The target is a DUF3828 domain-containing protein from Hyphomicrobiales: MNWIGPVIGGALFVAGLLTSAGPGLAAGSDDGFATFWTQFKAAVGKSDQKAVSDMIKYPVLYQDLRRAAEFPVIWKGAFRPAHRACLAKQKPVKDTSPKGVVTYSAFCDSIIYSFAKDESGWKLTDFGVDD

The starting binder is an antibody Fv: VH: QVQLVQSGAELKKPGASVKLSCKASGYTFTDNYMSWVKQATGQGLEWIGEIFPETGIAYYNEKFKGRATLTADKSTSTAYMELRSLRSEDSAVYFCARSIGPSAPDIWGTGTTVTVSS VL: DIQMTQSPSSLSASVGDRVTITCKASDHVRKFVAWYQQKPGQAPRLLISGASKLETGVPSRFSGSGTGKDYTLTISSLQPEDFATYYCQQYLEVPLTFGGGTKVEIK

The site consists of target loop residues P59, L61 and D64 through E70, plus P72 and V73 in a helix. It mixes charged side chains with nonpolar ones. Binder residues are marked HC (heavy chain) or LC (light chain) and numbered sequentially along each chain. All structures and binding effects here are computed, not measured. Each trial modifies the current lead, the best design so far, and is compared with it.

## Trial 1

HC Y59 lies against target R67 and A69 and hydrogen-bonds to the backbone of A68 and A69. LC L92 touches target L65, and its backbone hydrogen-bonds to R67. Is HC Y59V/LC L92S affinity-enhancing, affinity-reducing or neutral?

Prediction: Strongly affinity-reducing, with no reliable pose. Both side chains shrink, probably sacrificing contact, but their effects cannot be separated. The starting design remains the lead.

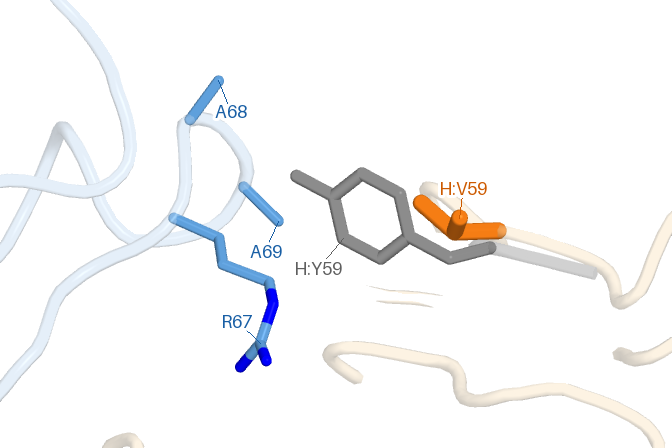
HC Y59V overlaid on the earlier pose, with the old side chain gray, the new one orange, and target R67, A68 and A69 blue. The close-ups each come from a single predicted structure, whose polar contacts are dashed; the text goes by what most predictions agree on, which may be fewer bonds.

## Trial 2

LC L96, in CDR-L3, only grazes target R67. Is LC L96N a stronger or weaker binder than the current lead?

Prediction: Weaker, and the variant cannot be placed with confidence. Leucine may support the surrounding loops in a way that polar asparagine cannot.

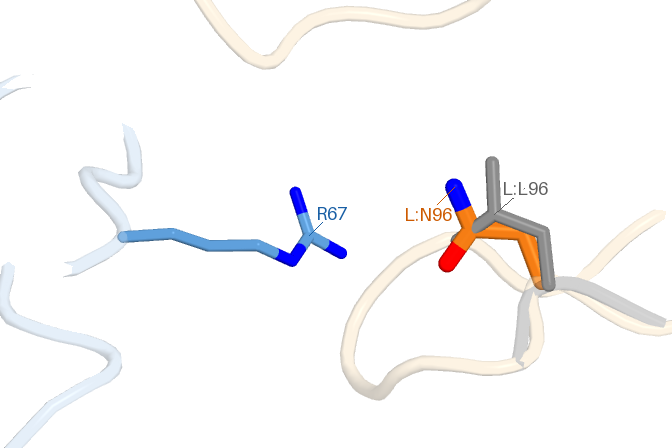
LC L96N overlaid on the earlier pose, beside target R67.

## Trial 3

HC Y59I changes only the CDR-H2 tyrosine that meets target R67, A68 and A69. What verdict describes the consequence for binding?

Prediction: Decline. It is large, and no dependable pose emerges. Isoleucine is hydrophobic but has neither ring nor hydroxyl, suggesting that nonpolar bulk is insufficient here.

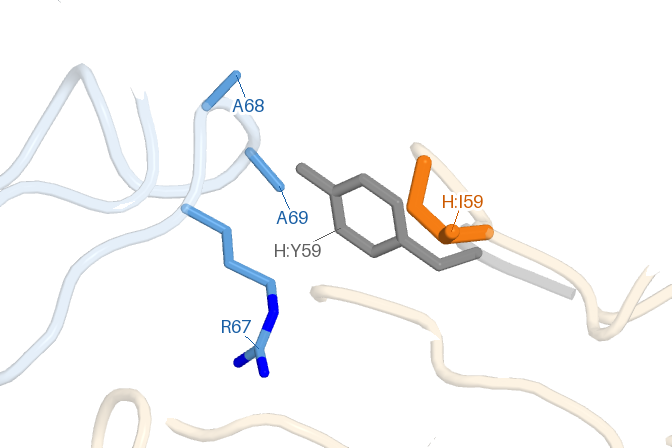
HC Y59I overlaid on the earlier pose, with target R67, A68 and A69.

## Trial 4

LC R30, in CDR-L1, makes marginal contact with target L61. Does LC R30P rate as better, worse or a tie?

Prediction: Far worse, with no trustworthy pose. So faint a contact hardly explains the loss. Proline restricts the backbone and may distort the loop carrying LC F32, which rests on target L65.

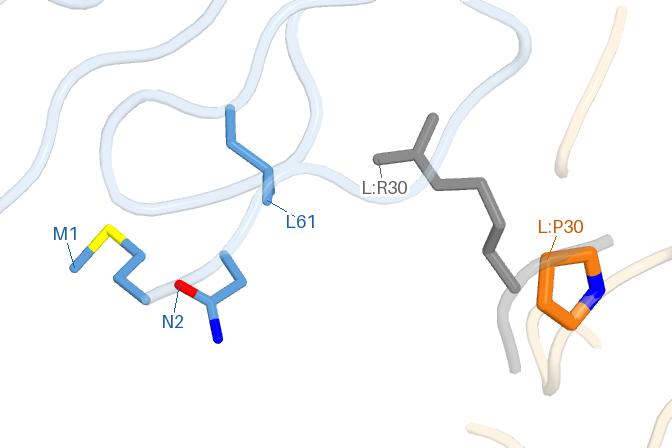
LC R30P with target M1, N2 and L61.

## Trial 5

HC G101, in CDR-H3, brushes target E70, while LC E55, in CDR-L2, has no lasting target contact. Does HC G101S/LC E55Q enhance affinity, reduce it or leave it unchanged?

Prediction: It enhances affinity, and both replacements enter the current lead. HC S101 sits against target D64 and hydrogen-bonds to E70 and the L65 backbone, while LC Q55 makes no consistent contact. A small hydroxyl side chain plausibly suits this polar patch, though the trial does not isolate it.

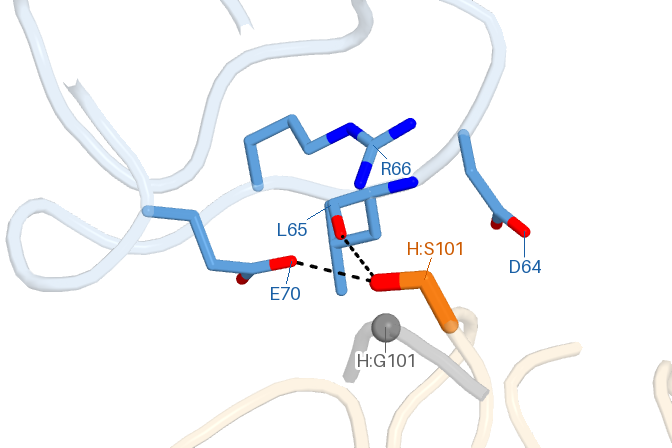
HC G101S with target D64, L65, R66 and E70.

## Trial 6

HC E54, in CDR-H2, rests on target P72. Does HC E54Y bind more strongly or more weakly than the current lead?

Prediction: More strongly, and it is carried forward. HC Y54 touches the same target proline, whose nonpolar ring probably suits an aromatic face better than a carboxylate.

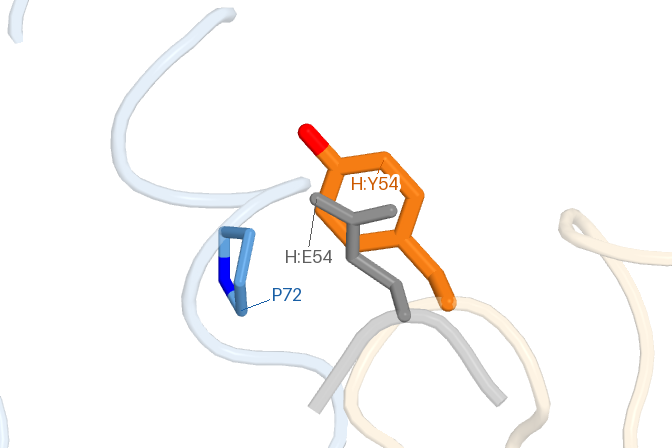
HC E54Y beside target P72.

## Trial 7

LC V94, in CDR-L3, lies against target R67. What does LC V94Q mean for binding?

Prediction: Decline. Glutamine still touches target R67, but HC Y59 loses its packing against that arginine. The longer, polar side chain may disturb their fit.

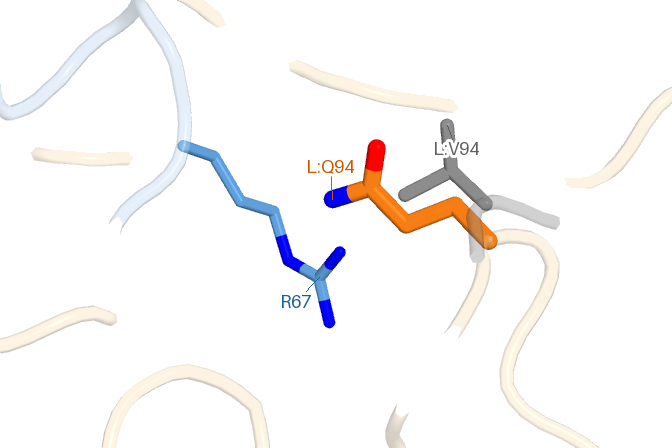
LC V94Q beside target R67.

## Trial 8

In the current lead, HC S101 contacts target D64 and hydrogen-bonds to E70. LC K31, in CDR-L1, has no persistent target contact. Is HC S101G/LC K31Y better, worse or a tie?

Prediction: Worse. HC G101 only skims target R66 and E70, although HC P102 gains contact with target E70 and HC S103 a hydrogen bond to target D64. Together with trial 5, this points to a useful serine, but a second replacement again prevents firm attribution.

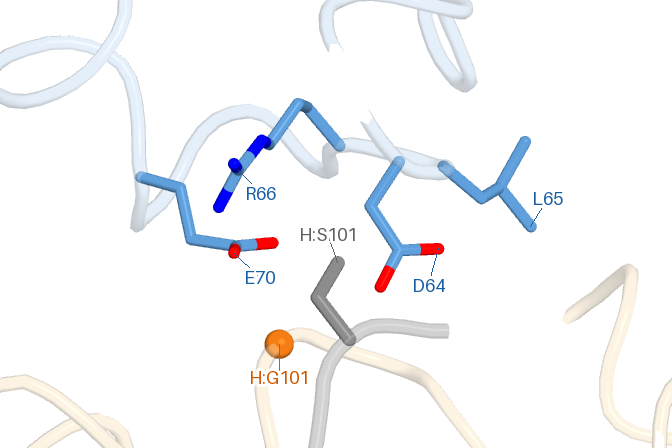
HC S101G with target D64, L65, R66 and E70.

## Trial 9

LC L92, in CDR-L3, touches target L65 and makes a backbone hydrogen bond to R67. Should LC L92M be classed as affinity-enhancing, affinity-reducing or neutral?

Prediction: Affinity-reducing. The backbone bond survives, but packing against target L65 disappears. Branched leucine may fit this space better than flexible methionine.

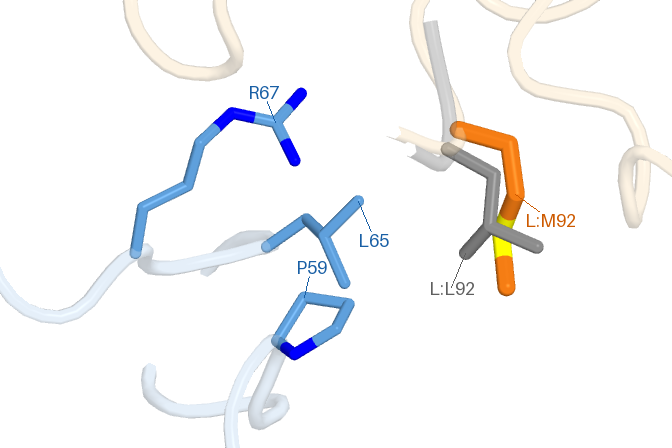
LC L92M with target P59, L65 and R67.

## Trial 10

HC P102, in CDR-H3, now sits against target D64. Is HC P102A a stronger or weaker binder than the current lead?

Prediction: Stronger, and it becomes the lead. HC A102 nestles against target L65 and R67 and forms a backbone-to-backbone hydrogen bond with L65. Alanine has the amide hydrogen that proline lacks and allows more backbone freedom, either of which could explain the gain.

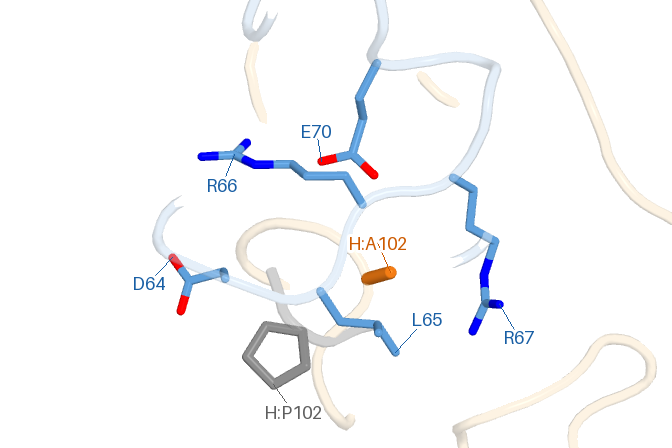
HC P102A with target D64, L65, R66, R67 and E70.

## Trial 11

HC Y54 leans on target P72, and HC Y54F removes its hydroxyl. Which verdict sums up the effect on binding?

Prediction: None. The two are about level, so the lead keeps tyrosine. Phenylalanine preserves the contact with target P72, suggesting that the ring matters more than the hydroxyl.

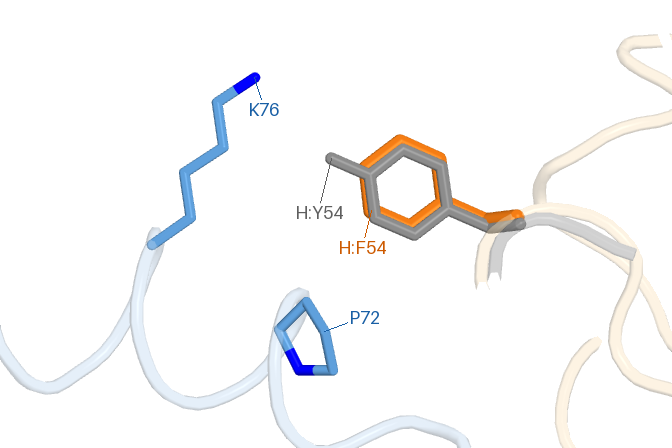
HC Y54F with target P72 and K76.

## Trial 12

HC S101 now touches target D64 and hydrogen-bonds to R66. HC A102 contacts target L65 and R67 and bonds to the L65 backbone. Which tag fits HC S101G/A102F: better, worse or tie?

Prediction: Worse, by a wide margin. HC G101 scarcely reaches target R67, while HC F102 meets target P59, L65 and R67 without the backbone bond. The pose moves: HC Y54 leaves target P72, and HC Y59 loses its packing on target R67 and its bond to A68. New contacts from HC I57 to target P72 and HC Y59 to target A68 do not compensate. The bulky ring may force the shift, though losing serine may also contribute.

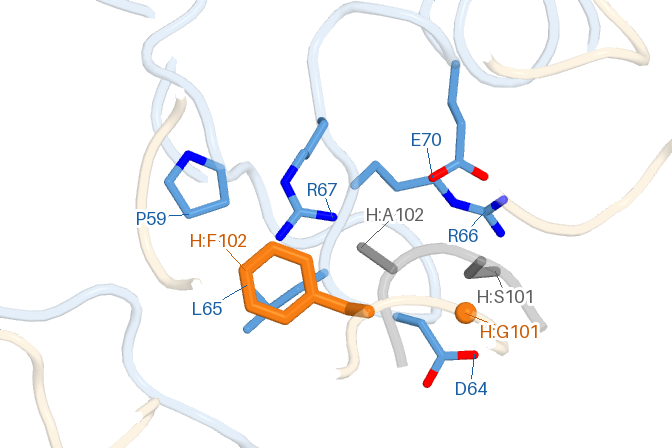
HC S101G/A102F with target P59, D64, L65, R66, R67 and E70.

## Trial 13

HC F52, in CDR-H2, covers target A69 and E70. Is HC F52M affinity-enhancing, affinity-reducing or neutral?

Prediction: Sharply affinity-reducing. Methionine reaches the same residues, and HC Y33 gains contact with target A69, but HC T55 loses its hydrogen bond to that alanine's backbone. The rigid, flat ring may hold the target loop in position for neighbouring bonds.

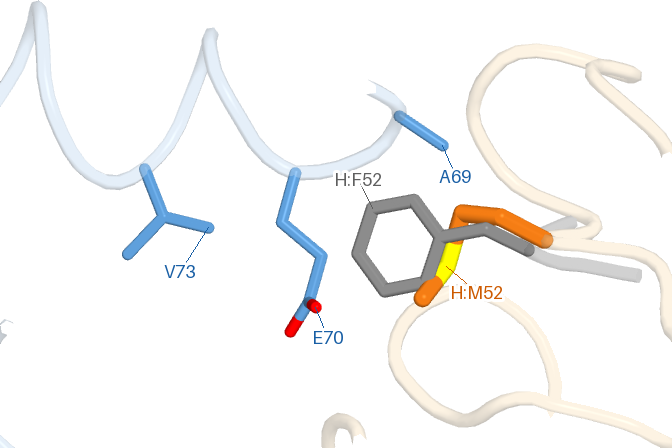
HC F52M with target A69, E70 and V73.

## Trial 14

LC F32, in CDR-L1, presses against target L61 and L65. Does LC F32V make a stronger or weaker binder than the current lead?

Prediction: Much weaker. Valine only grazes target L65, and added contact between HC Y33 and target A69 does not make up for it. Valine is probably too short to span the two leucines.

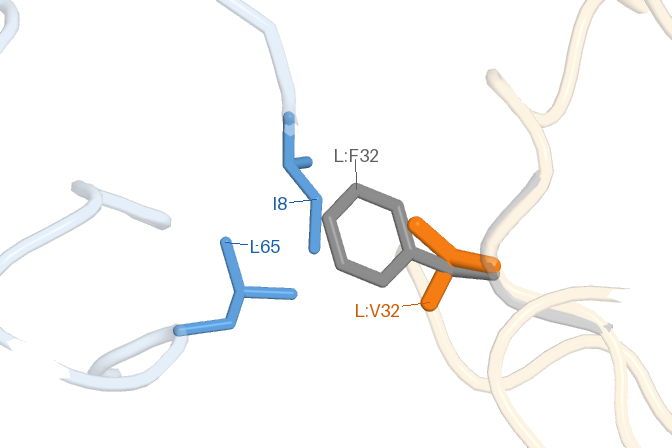
LC F32V with target I8 and L65, the old binder overlaid on the new pose.

## Trial 15

HC Y59 still lies along target R67 and A69 and bonds to the backbone of A68 and A69. What follows for binding from HC Y59R?

Prediction: Decline. The drop is steep, and no reliable pose is found. Arginine can donate hydrogen bonds but would bring positive charge near target R67. Like valine and isoleucine, it lacks the hydroxyl-bearing ring this position seems to need.

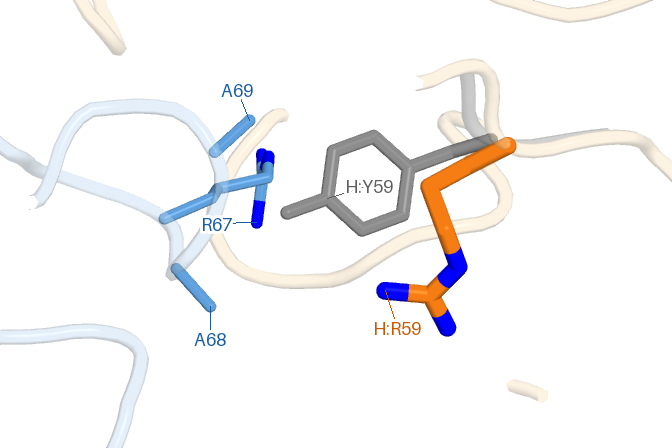
HC Y59R overlaid on the earlier pose, with target R67, A68 and A69.

## Trial 16

HC F52 contacts target A69 and E70, and LC F32 contacts target L61 and L65. Is HC F52S/LC F32V better, worse or a tie?

Prediction: Far worse, with the binding pose uncertain. Losing both rings probably weakens two separate patches. LC F32V is already costly alone, so the serine's share is unknown.

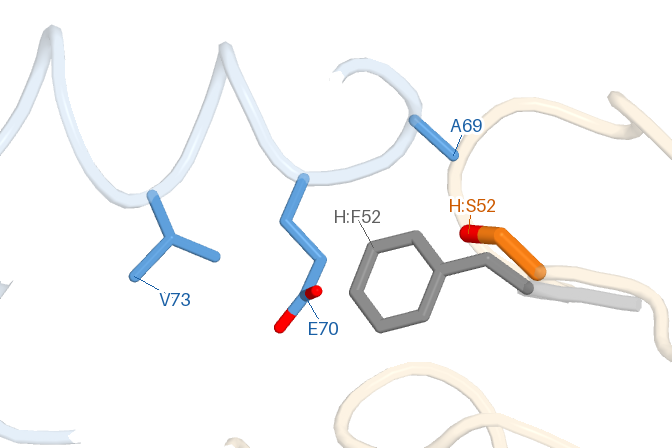
HC F52S overlaid on the earlier pose, with target A69, E70 and V73.

## What this target wants

The best design carries HC E54Y/G101S/P102A and LC E55Q: VH: QVQLVQSGAELKKPGASVKLSCKASGYTFTDNYMSWVKQATGQGLEWIGEIFPYTGIAYYNEKFKGRATLTADKSTSTAYMELRSLRSEDSAVYFCARSISASAPDIWGTGTTVTVSS VL: DIQMTQSPSSLSASVGDRVTITCKASDHVRKFVAWYQQKPGQAPRLLISGASKLQTGVPSRFSGSGTGKDYTLTISSLQPEDFATYYCQQYLEVPLTFGGGTKVEIK

It is predicted to bind far better than the starting design, with moderate confidence in the modelled interface.

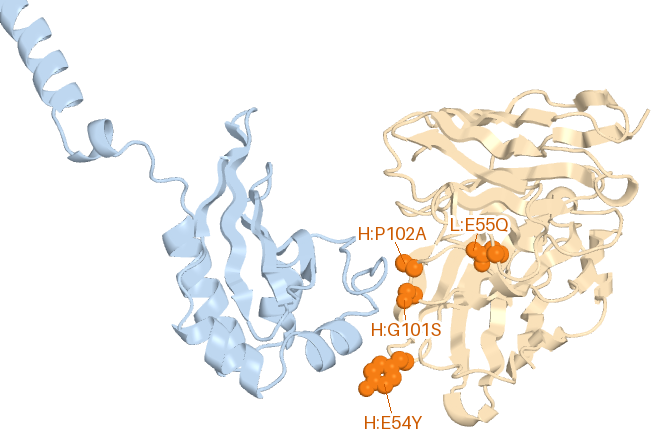
The final complex, with the target pale blue, the binder pale orange, and side chains that differ from the start as orange spheres.

The predictions favor aromatic side chains along the site: tyrosine at HC 59 for target R67 through A69, phenylalanine at HC 52 for target A69 and E70, and phenylalanine at LC 32 for target L61 and L65. At HC 54, either ring suits target P72.

In CDR-H3 they favor small residues that can hydrogen-bond to the target loop: alanine at HC 102, through its backbone, and probably serine at HC 101. LC E55Q has no demonstrated benefit of its own.

Target R67 is held by a salt bridge from HC E50, backbone hydrogen bonds from LC Y91 and LC L92, and packing from LC V94. HC Y33 bonds to target E70, while HC T55 and HC I57 engage target A69. Of these binder positions, only LC 92 and LC 94 are varied, and they fare best with the original leucine and valine.

The predictions argue against non-aromatic replacements at HC 52, HC 59 and LC 32, polar amides at LC 94 and LC 96, and proline at LC 30 or HC 102. They also disfavor a bulky ring at HC 102, at least alongside glycine at HC 101.